A nanobody against a DUF2203 family protein

The starting design is a nanobody set against a largely helical surface of a DUF2203 family protein from Acidobacteriota. Its residues are numbered sequentially along the chain, not by an antibody scheme.

Target, possibly one domain of the protein: MPQRNPNQQKPRIFTLEEARQLVPWLMEASREAEARVFEIQQKAKDTRGAQTRSQRIIQYWAETVTKLGAEPKQPFTVDFDSGKDYFCWEYPEEDIYFRHDYHLGYAGRYRIEDSE

Starting nanobody: QVQLQESGGGVVGPGGSLRLACAFSGRTSGVKVIAWFRQTPGEERDFVAAIAWKRGATSYGDFVEGRFTITRDNAKNTVNLQMNFLKPEDTADYYCAALVSWSFPNEYDYWGQGTQVTVSS

Predicted structure:
């Protein structure tokens, strides 16, 4: 794992509005990736070939999320660094409804309150 | 870490209907696909139907020919298989299975114990 200066490698910081603006794109990219891996899972006769193709699809999805400045997690979950925690989106959620502490991950998700 | 329990099997006459249920519990947040398979003694398991848990997309084995319908109830972590127009060749043990990783798509990770369906005249 490369050694990093935290200030030089800090991920993009999002406001809730900025993260929410990406949801339509993330919804479509994730829908496309999920549909393709589901089709492979249903139709493939060769386990090794299916695994390779599925992992490639997931990697492409993850690279695309990373290009937006967000953090891809388990397919198909995306975290957005807010500067103090993560806004958290999971396909096929229609908007960003959840956040979690830096240390807790997906399991620590709680709902964003309206006054935030 | 996912436990699956099938129910709804039984004996029915040709042309009859049965509704199977698969309830799953444990670490269910990672479930990607729930599927039904069937097996007769001495034969390999046959794919019956699958549902992508989050999106609800479905797939069916060719022999189903529109006779079966897979559905989900996300609130109850339950998947149902409605089987109509049953034939003697549908007689088998029916198993539900869960996939928890898209990276390993042909390796269902967890299996139920099965429920017997018998179609007899």
């Amino acid at each position: 794992m490369p050694q990093r200066n935290p200030n030089q490698q800090k991920p993009r910081i999002f406001t809730l509005e900025e993260a929410r603006q990406l949801v339509p794109w993330l919804m479509e990219a994730s829908r496309e990736a999920e549909a393709r891996v589901f089709e492979i899972q249903q139709k493939a006769k060769d386990t090794r070939g299916a695994q390779t193709r599925s992992q490639r699809i997931i990697q492409y999805w993850a690279e695309t999320v990373t290009k937006l400045g967000a953090e891809p997690k388990q397919p198909f979950t995306v975290d957005f660094d807010s500067g103090k925690d993560y806004f958290c989106w999971e396909y096929p959620e229609e908007d960003i409804y959840f956040r979690h502490d830096y240390h807790l991950g997906y399991a620590g998700r709680y709902r964003i309150e309206d006054s935030e | 870490q996912v436990q699956l329990q099938e129910s709804g099997g039984g004996v029915v006459g040709p042309g009859g209907s049965l509704r199977l249920a698969c309830a799953f519990s444990g670490r269910t947040s990672g479930v990607k696909v729930i599927a039904w398979f069937r097996q007769t003694p001495g034969e390999e398991r046959d794919f019956v139907a699958a549902i992508a848990w989050k999106r609800g997309a479905t797939s069916y084995g060719d022999f189903v020919e529109g006779r079966f319908t897979i559905t989900r109830d996300n609130a109850k972590n339950t998947v149902n298989l409605q089987m109509n127009f049953l034939k003697p060749e549908d007689t088998a043990d029916y198993y539900c299975a869960a996939l928890v990783s898209w990276s390993f798509p042909n390796e269902y990770d967890y299996w139920g114990q099965g429920t017997q369906v018998t179609v007899s005249s």

All structures and binding changes described here are computed predictions, not observations.

The binder's Val33, Ala52, Ala57, Ser59 and Trp102 gather around the target's Phe38, while CDR3 covers the target's Gln41 and reaches its Gln51. To one side, the binder's Lys32 hydrogen-bonds to the backbone of target Pro75, and its Lys54 forms a salt bridge with target Glu90. Each mutant is made from, and compared with, the best design so far, called the baseline. Mutations always refer to the binder.

R55S replaces a CDR2 arginine that lies against the target's Glu34 and Tyr91. It yields a binder predicted to be tighter, and becomes the baseline. Serine keeps the Tyr91 contact and hydrogen-bonds to Glu34. The arginine made no salt bridge there, so a short hydroxyl side chain seems better placed to engage the carboxylate.

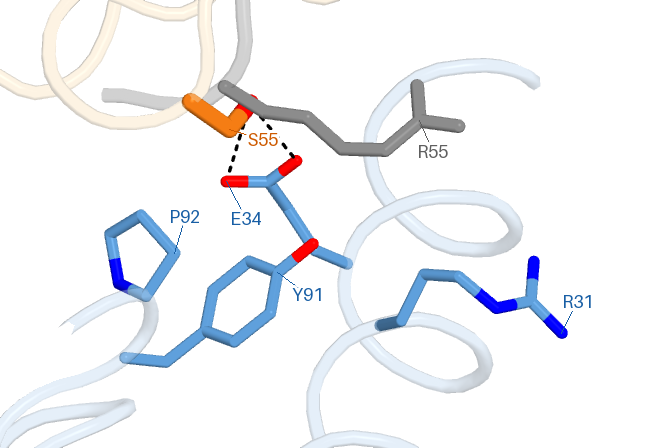
R55S near target Glu34 and Tyr91, with the old side chain gray, the new one orange and target residues blue. Dashes in these pictures mark polar contacts in a single prediction; the text counts only contacts that most of the models share.

A50K+S55P+P105V alters Ala50, which touches target Phe38; Ser55, bonded to target Glu34; and Pro105, which rests on the target's Gln41, Ala50, Gln51 and Ser54. Predicted affinity weakens sharply, and the binder has no reliable placement. Burying a lysine or losing the serine hydroxyl could be costly, but the effects cannot be separated.

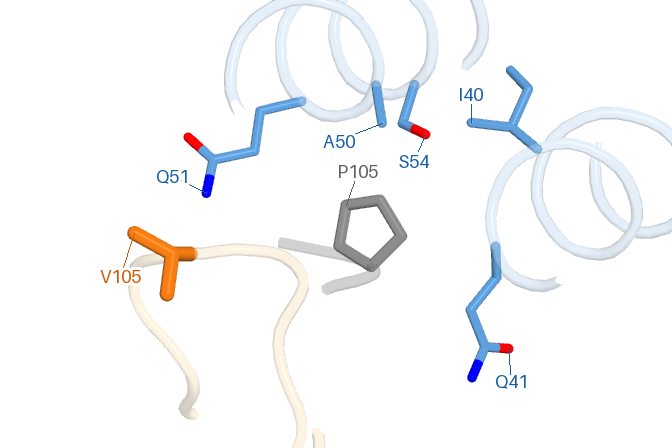
P105V near target Gln41, Ala50, Gln51 and Ser54, with the mutant laid onto the earlier pose.

S55T+L99Y+S103R changes Ser55 along with CDR3 residues at the margin of contact, Leu99 by the target's Gln41 and Ser103 by its Gln51, Ser54, Gln55 and Ile58. This mutant is expected to bind far more loosely. No dependable arrangement emerges. Every replacement adds bulk, so crowding is plausible, though its source is unresolved.

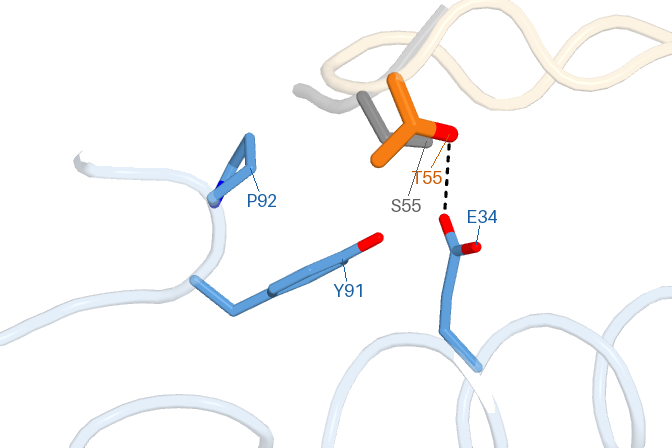
S55T beside target Glu34, Tyr91 and Pro92.

V33R replaces a CDR1 valine touching the target's Phe38 and Gln41. It is predicted to impair binding severely, leaving the binder's position uncertain. A long, charged side chain probably cannot fit, or stay hydrated, in the space that valine fills.

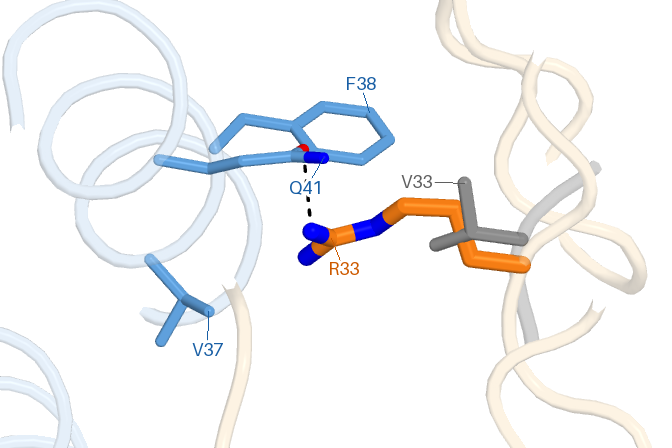
V33R among target Val37, Phe38 and Gln41.

A57F+S59L+N106A changes Ala57 and Ser59, both against target Phe38, and Asn106, against target Thr47; Ser59 also hydrogen-bonds to target Gln42. Computed affinity stands far below the baseline. The phenylalanine meets the target's Ala35 and Phe38, the leucine its Phe38, Glu39 and Gln42, and the alanine its Gln41. The serine's bond is gone and binder Pro105 loses much of its packing, although binder Tyr108 gains a bond to Gln42. The combination may shift CDR3 unfavorably.

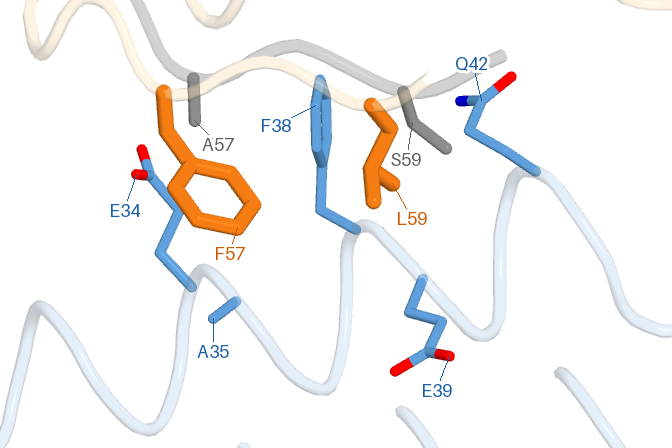
S59L and A57F along target Ala35, Phe38, Glu39 and Gln42.

W102F shrinks the CDR3 tryptophan that spans the target's Glu34, Val37, Phe38, Pro75 and Phe76. The result is a looser binder in the prediction. Phenylalanine no longer reaches Phe38 or Pro75, and a new salt bridge from binder Lys32 to target Glu90 does not make up the difference. The broader indole appears to fill this mostly nonpolar hollow better.

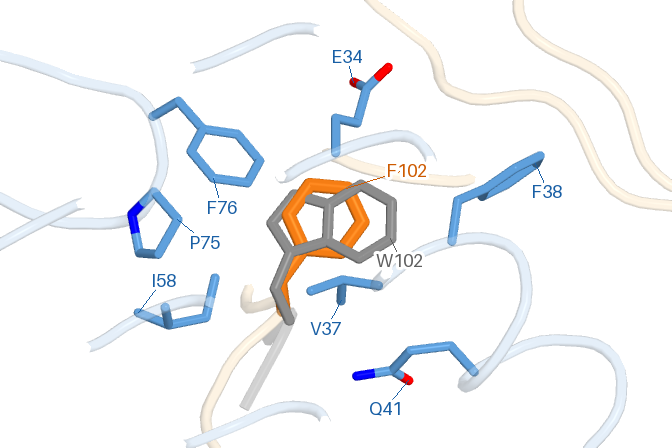
W102F amid target Val37, Phe38, Pro75 and Phe76.

S55I replaces the serine that bonds to target Glu34 and touches Tyr91. It weakens predicted affinity. Isoleucine contacts the target's Tyr91 and Pro92 but cannot hydrogen-bond to the glutamate, which suggests that the polar interaction is worth more than added nonpolar surface.

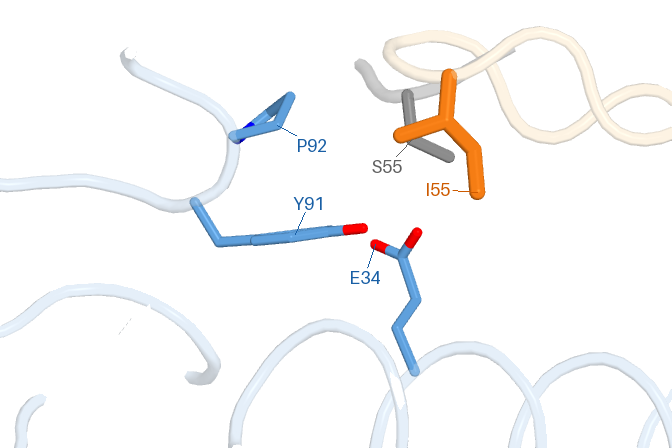
S55I next to target Glu34, Tyr91 and Pro92.

T58H changes a CDR2 residue that only grazes target Phe38. The mutant is expected to bind much like the baseline and is not retained. Histidine stays just as peripheral, probably leaving it little to gain or disturb.

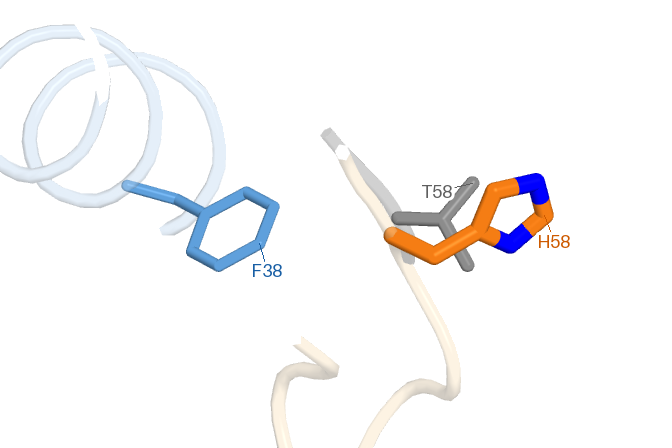
T58H near target Phe38.

A50W puts a large ring system in place of the binder's alanine against target Phe38. It is predicted to impair binding greatly, and no credible docking is found. The likely cause is too little room between the nanobody and the target helix.

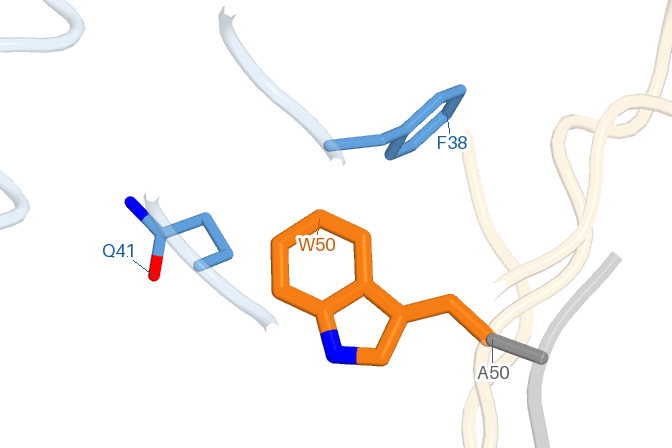
A50W facing target Phe38 and Gln41.

A57R lengthens another CDR2 alanine that touches target Phe38. Predicted affinity stands above the baseline, and the mutation is carried forward with R55S. Arginine lies along the target's Ala35 and Phe38, forms a salt bridge with Glu34 and hydrogen-bonds to the backbone of Arg31. It seems to suit a site that offers nonpolar surface for its stem and oxygen atoms for its charged tip.

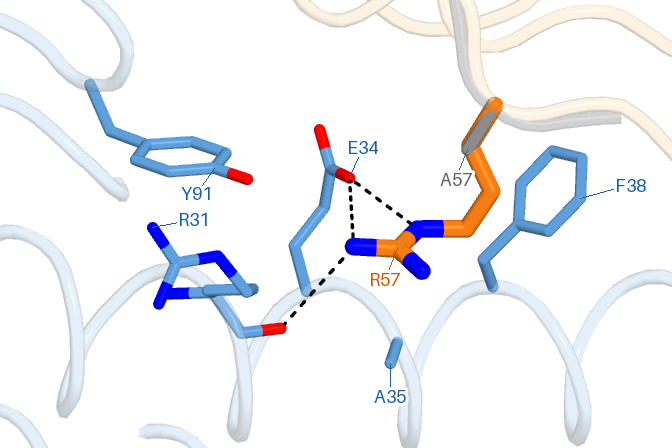
A57R with target Arg31, Glu34, Ala35 and Phe38.

A50V modestly enlarges the binder's alanine beside target Phe38. It yields a binder modelled as looser. Valine still touches Phe38, but the surroundings rearrange: binder Lys32 takes over from Lys54 in pairing with target Glu90, and binder Ser59 and Trp102 lose contact with target Gln42 and Glu34, respectively. As with tryptophan, extra volume here probably disturbs the fit.

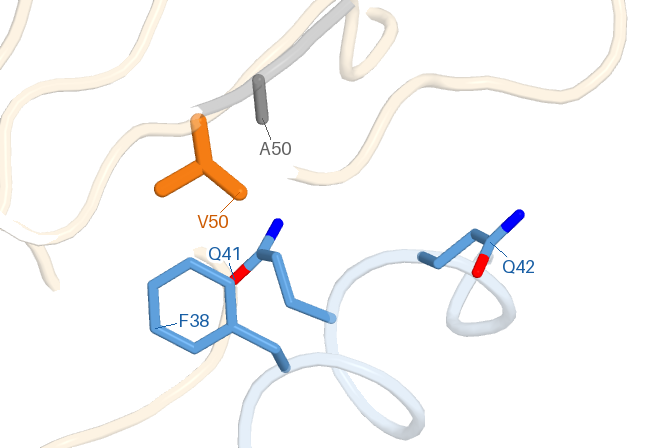
A50V by target Phe38, Gln41 and Gln42.

Y108W replaces a CDR3 tyrosine now only skimming the target's Gln41 and Gln42. Predicted affinity stays about as it is, and tyrosine is kept. Tryptophan settles against Gln41, but a larger ring on this polar surface apparently adds little.

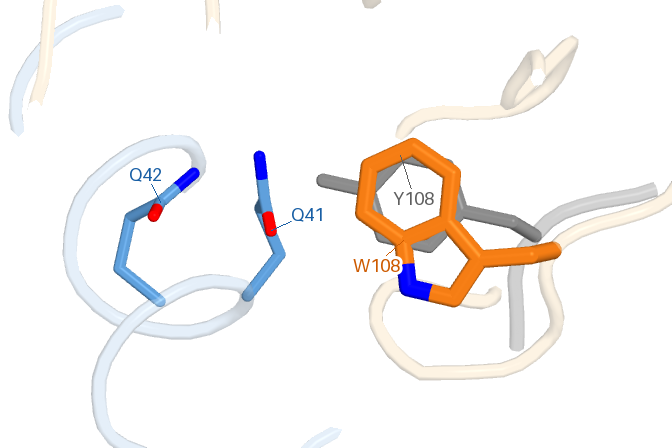
Y108W beside target Gln41 and Gln42.

P105T replaces the CDR3 proline resting on the target's Gln41, Gln51 and Ser54. The mutant is computed to bind about as well as the baseline, which is unchanged. Threonine only brushes target Thr47 and Gln51, while binder Tyr108 closes on Gln41. The proline's contacts therefore appear dispensable.

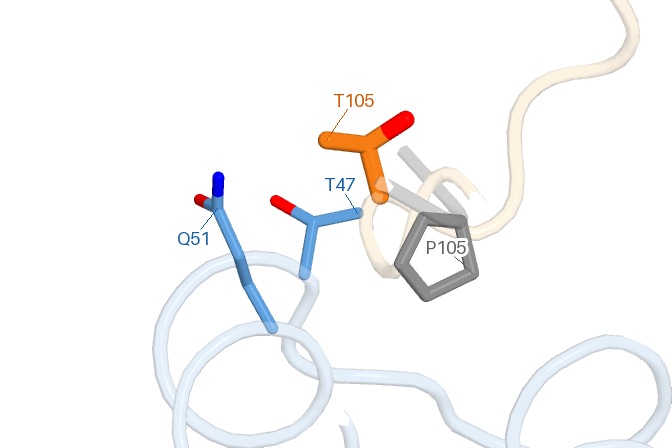
P105T near target Thr47 and Gln51, with the old binder laid onto the new pose.

K32R exchanges the CDR1 lysine that hydrogen-bonds to the backbone of target Pro75. It is predicted to make little difference to binding, so lysine stays. Arginine makes the same bond, suggesting that either long, basic donor serves.

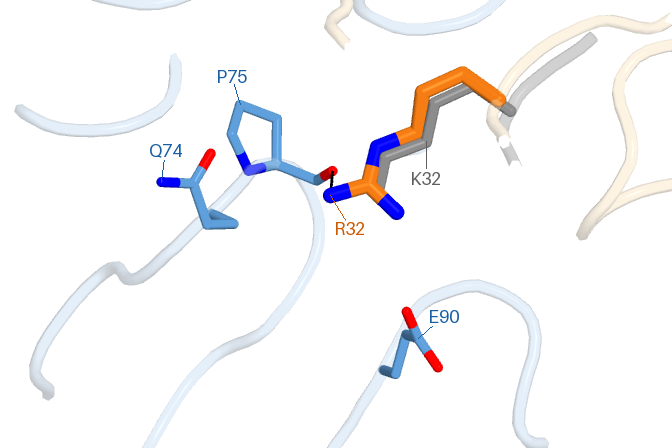
K32R near target Gln74, Pro75 and Glu90.

R57Y removes the arginine that links to the target's Glu34 and Arg31 backbone while touching Ala35 and Phe38. Modelled affinity falls below the baseline. Tyrosine lies against Arg31 and Phe38 without the salt bridge or the hydrogen bond. Aromatic contact seems a poor substitute, even though CDR3 gains contact with target Gln41.

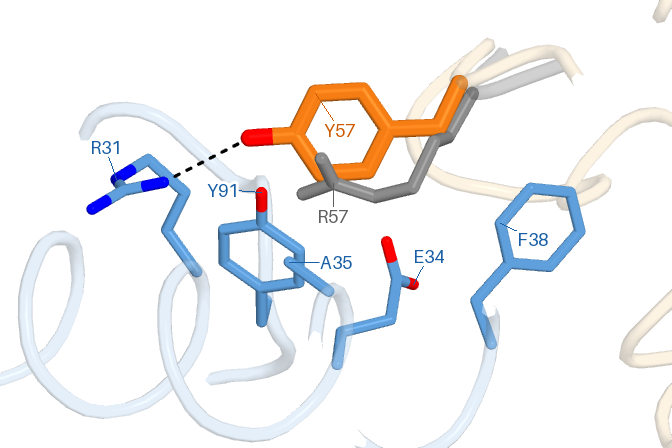
R57Y with target Arg31, Glu34, Ala35 and Phe38.

S103N changes a CDR3 serine at the fringe of the target's Gln51, Gln55 and Ile58. It yields a binder predicted to match the baseline, and is set aside. Asparagine meets Gln55, and the backbones of binder Pro105 and Asn106 bond to target Gln41. Why these additions bring no benefit is unclear.

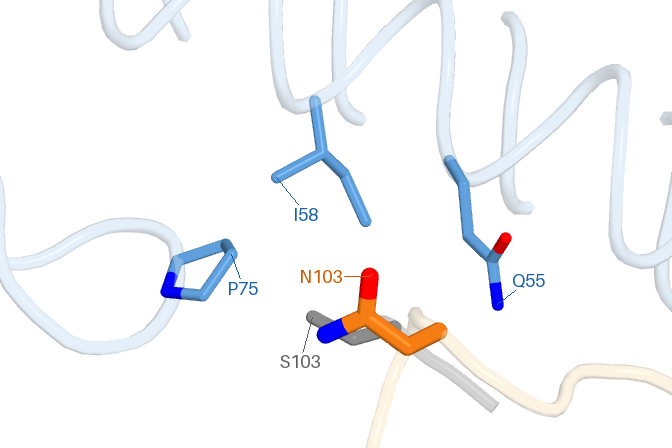
S103N by target Gln55, Ile58 and Pro75.

N106H replaces a CDR3 asparagine now in faint contact with target Gln41. It leaves computed affinity essentially unchanged and is not adopted. Histidine touches the target's Gln41, Ala44 and Thr47, hydrogen-bonding to Thr47 and the Ala44 backbone. Such bonds may merely replace ones made to water.

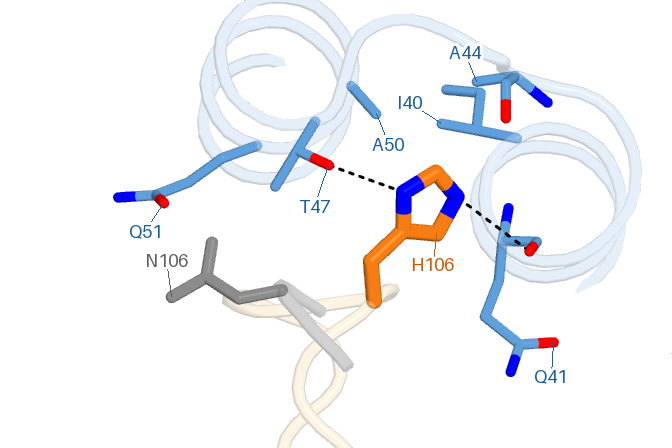
N106H among target Gln41, Ala44 and Thr47.

R57H shortens the arginine that reaches the target's Arg31, Glu34, Ala35 and Phe38. The mutant is expected to bind more loosely. Histidine touches Phe38 and hydrogen-bonds to Glu34, but loses the salt bridge and the hold on Arg31 and Ala35. Together with the tyrosine result, this points to arginine's charge and reach.

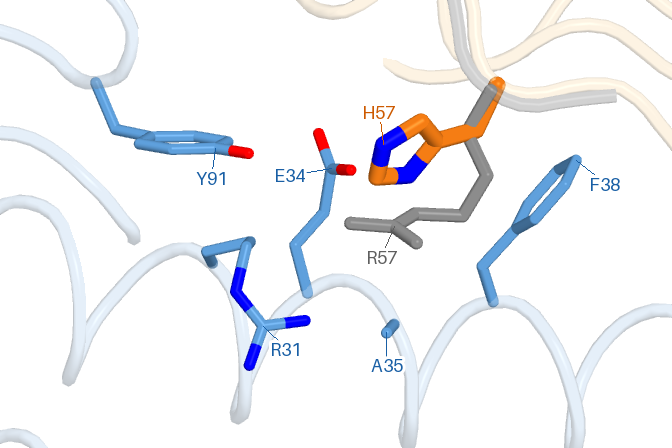
R57H with target Arg31, Glu34, Ala35 and Phe38.

S103G+F104G+P105A trims adjacent CDR3 residues: Ser103 and Phe104, both loosely near the target's Gln51 and Gln55, and Pro105, against its Gln41, Gln51 and Ser54. The combination is predicted to improve binding and becomes the baseline. The Gly103 backbone hydrogen-bonds to target Gln55, while Gly104 and Ala105 make only glancing contact. A smaller, more flexible loop may settle more easily against the polar helix, though no single mutation can take the credit.

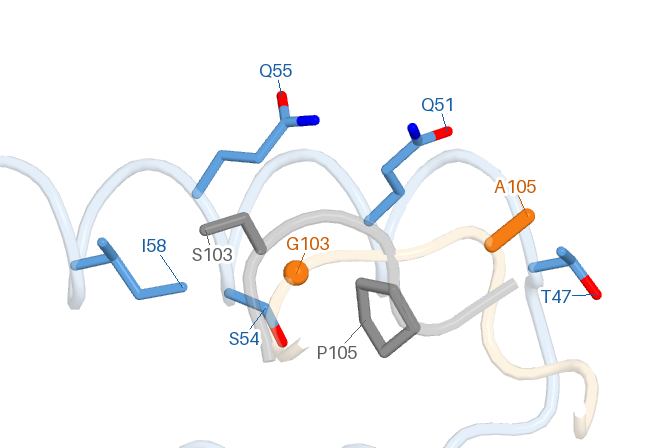
P105A and S103G near target Thr47, Gln51 and Gln55, with the old binder laid onto the new pose.

The best design overall is thus R55S+A57R+S103G+F104G+P105A. It is predicted to bind far better than the starting nanobody, and its interface is modelled with confidence.

Final nanobody: QVQLQESGGGVVGPGGSLRLACAFSGRTSGVKVIAWFRQTPGEERDFVAAIAWKSGRTSYGDFVEGRFTITRDNAKNTVNLQMNFLKPEDTADYYCAALVSWGGANEYDYWGQGTQVTVSS

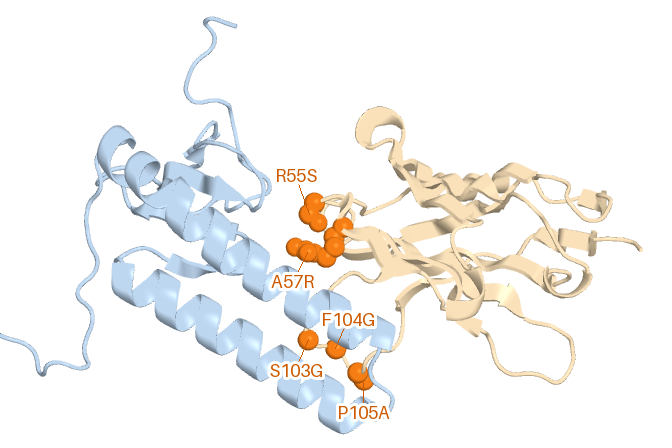
The final complex, with the target pale blue, the binder pale orange and side chains differing from the start as orange spheres.

The predictions favor a close fit around the target's Phe38. On the binder, this means compact nonpolar residues, valine at 33 and alanine at 50, and the full breadth of Trp102 extending to the target's Val37, Pro75 and Phe76. Arginine at 33, added bulk at 50 and a smaller ring at 102 are all disfavored.

At the target's Glu34, they favor polar partners of the appropriate length: serine at binder position 55, rather than arginine or isoleucine, and arginine at 57, rather than tyrosine or histidine. Arg57 is preferred even though it lies near the like charge of target Arg31. A basic residue at binder position 32 maintains the bond to the target's Pro75 backbone, and binder Lys54 pairs with target Glu90.

Facing the target's Gln51 and Gln55, the predictions favor small residues at binder positions 103 to 105, taken as a set. The larger side chains tried singly at 58, 103, 106 and 108 are tolerated, but offer no predicted gain.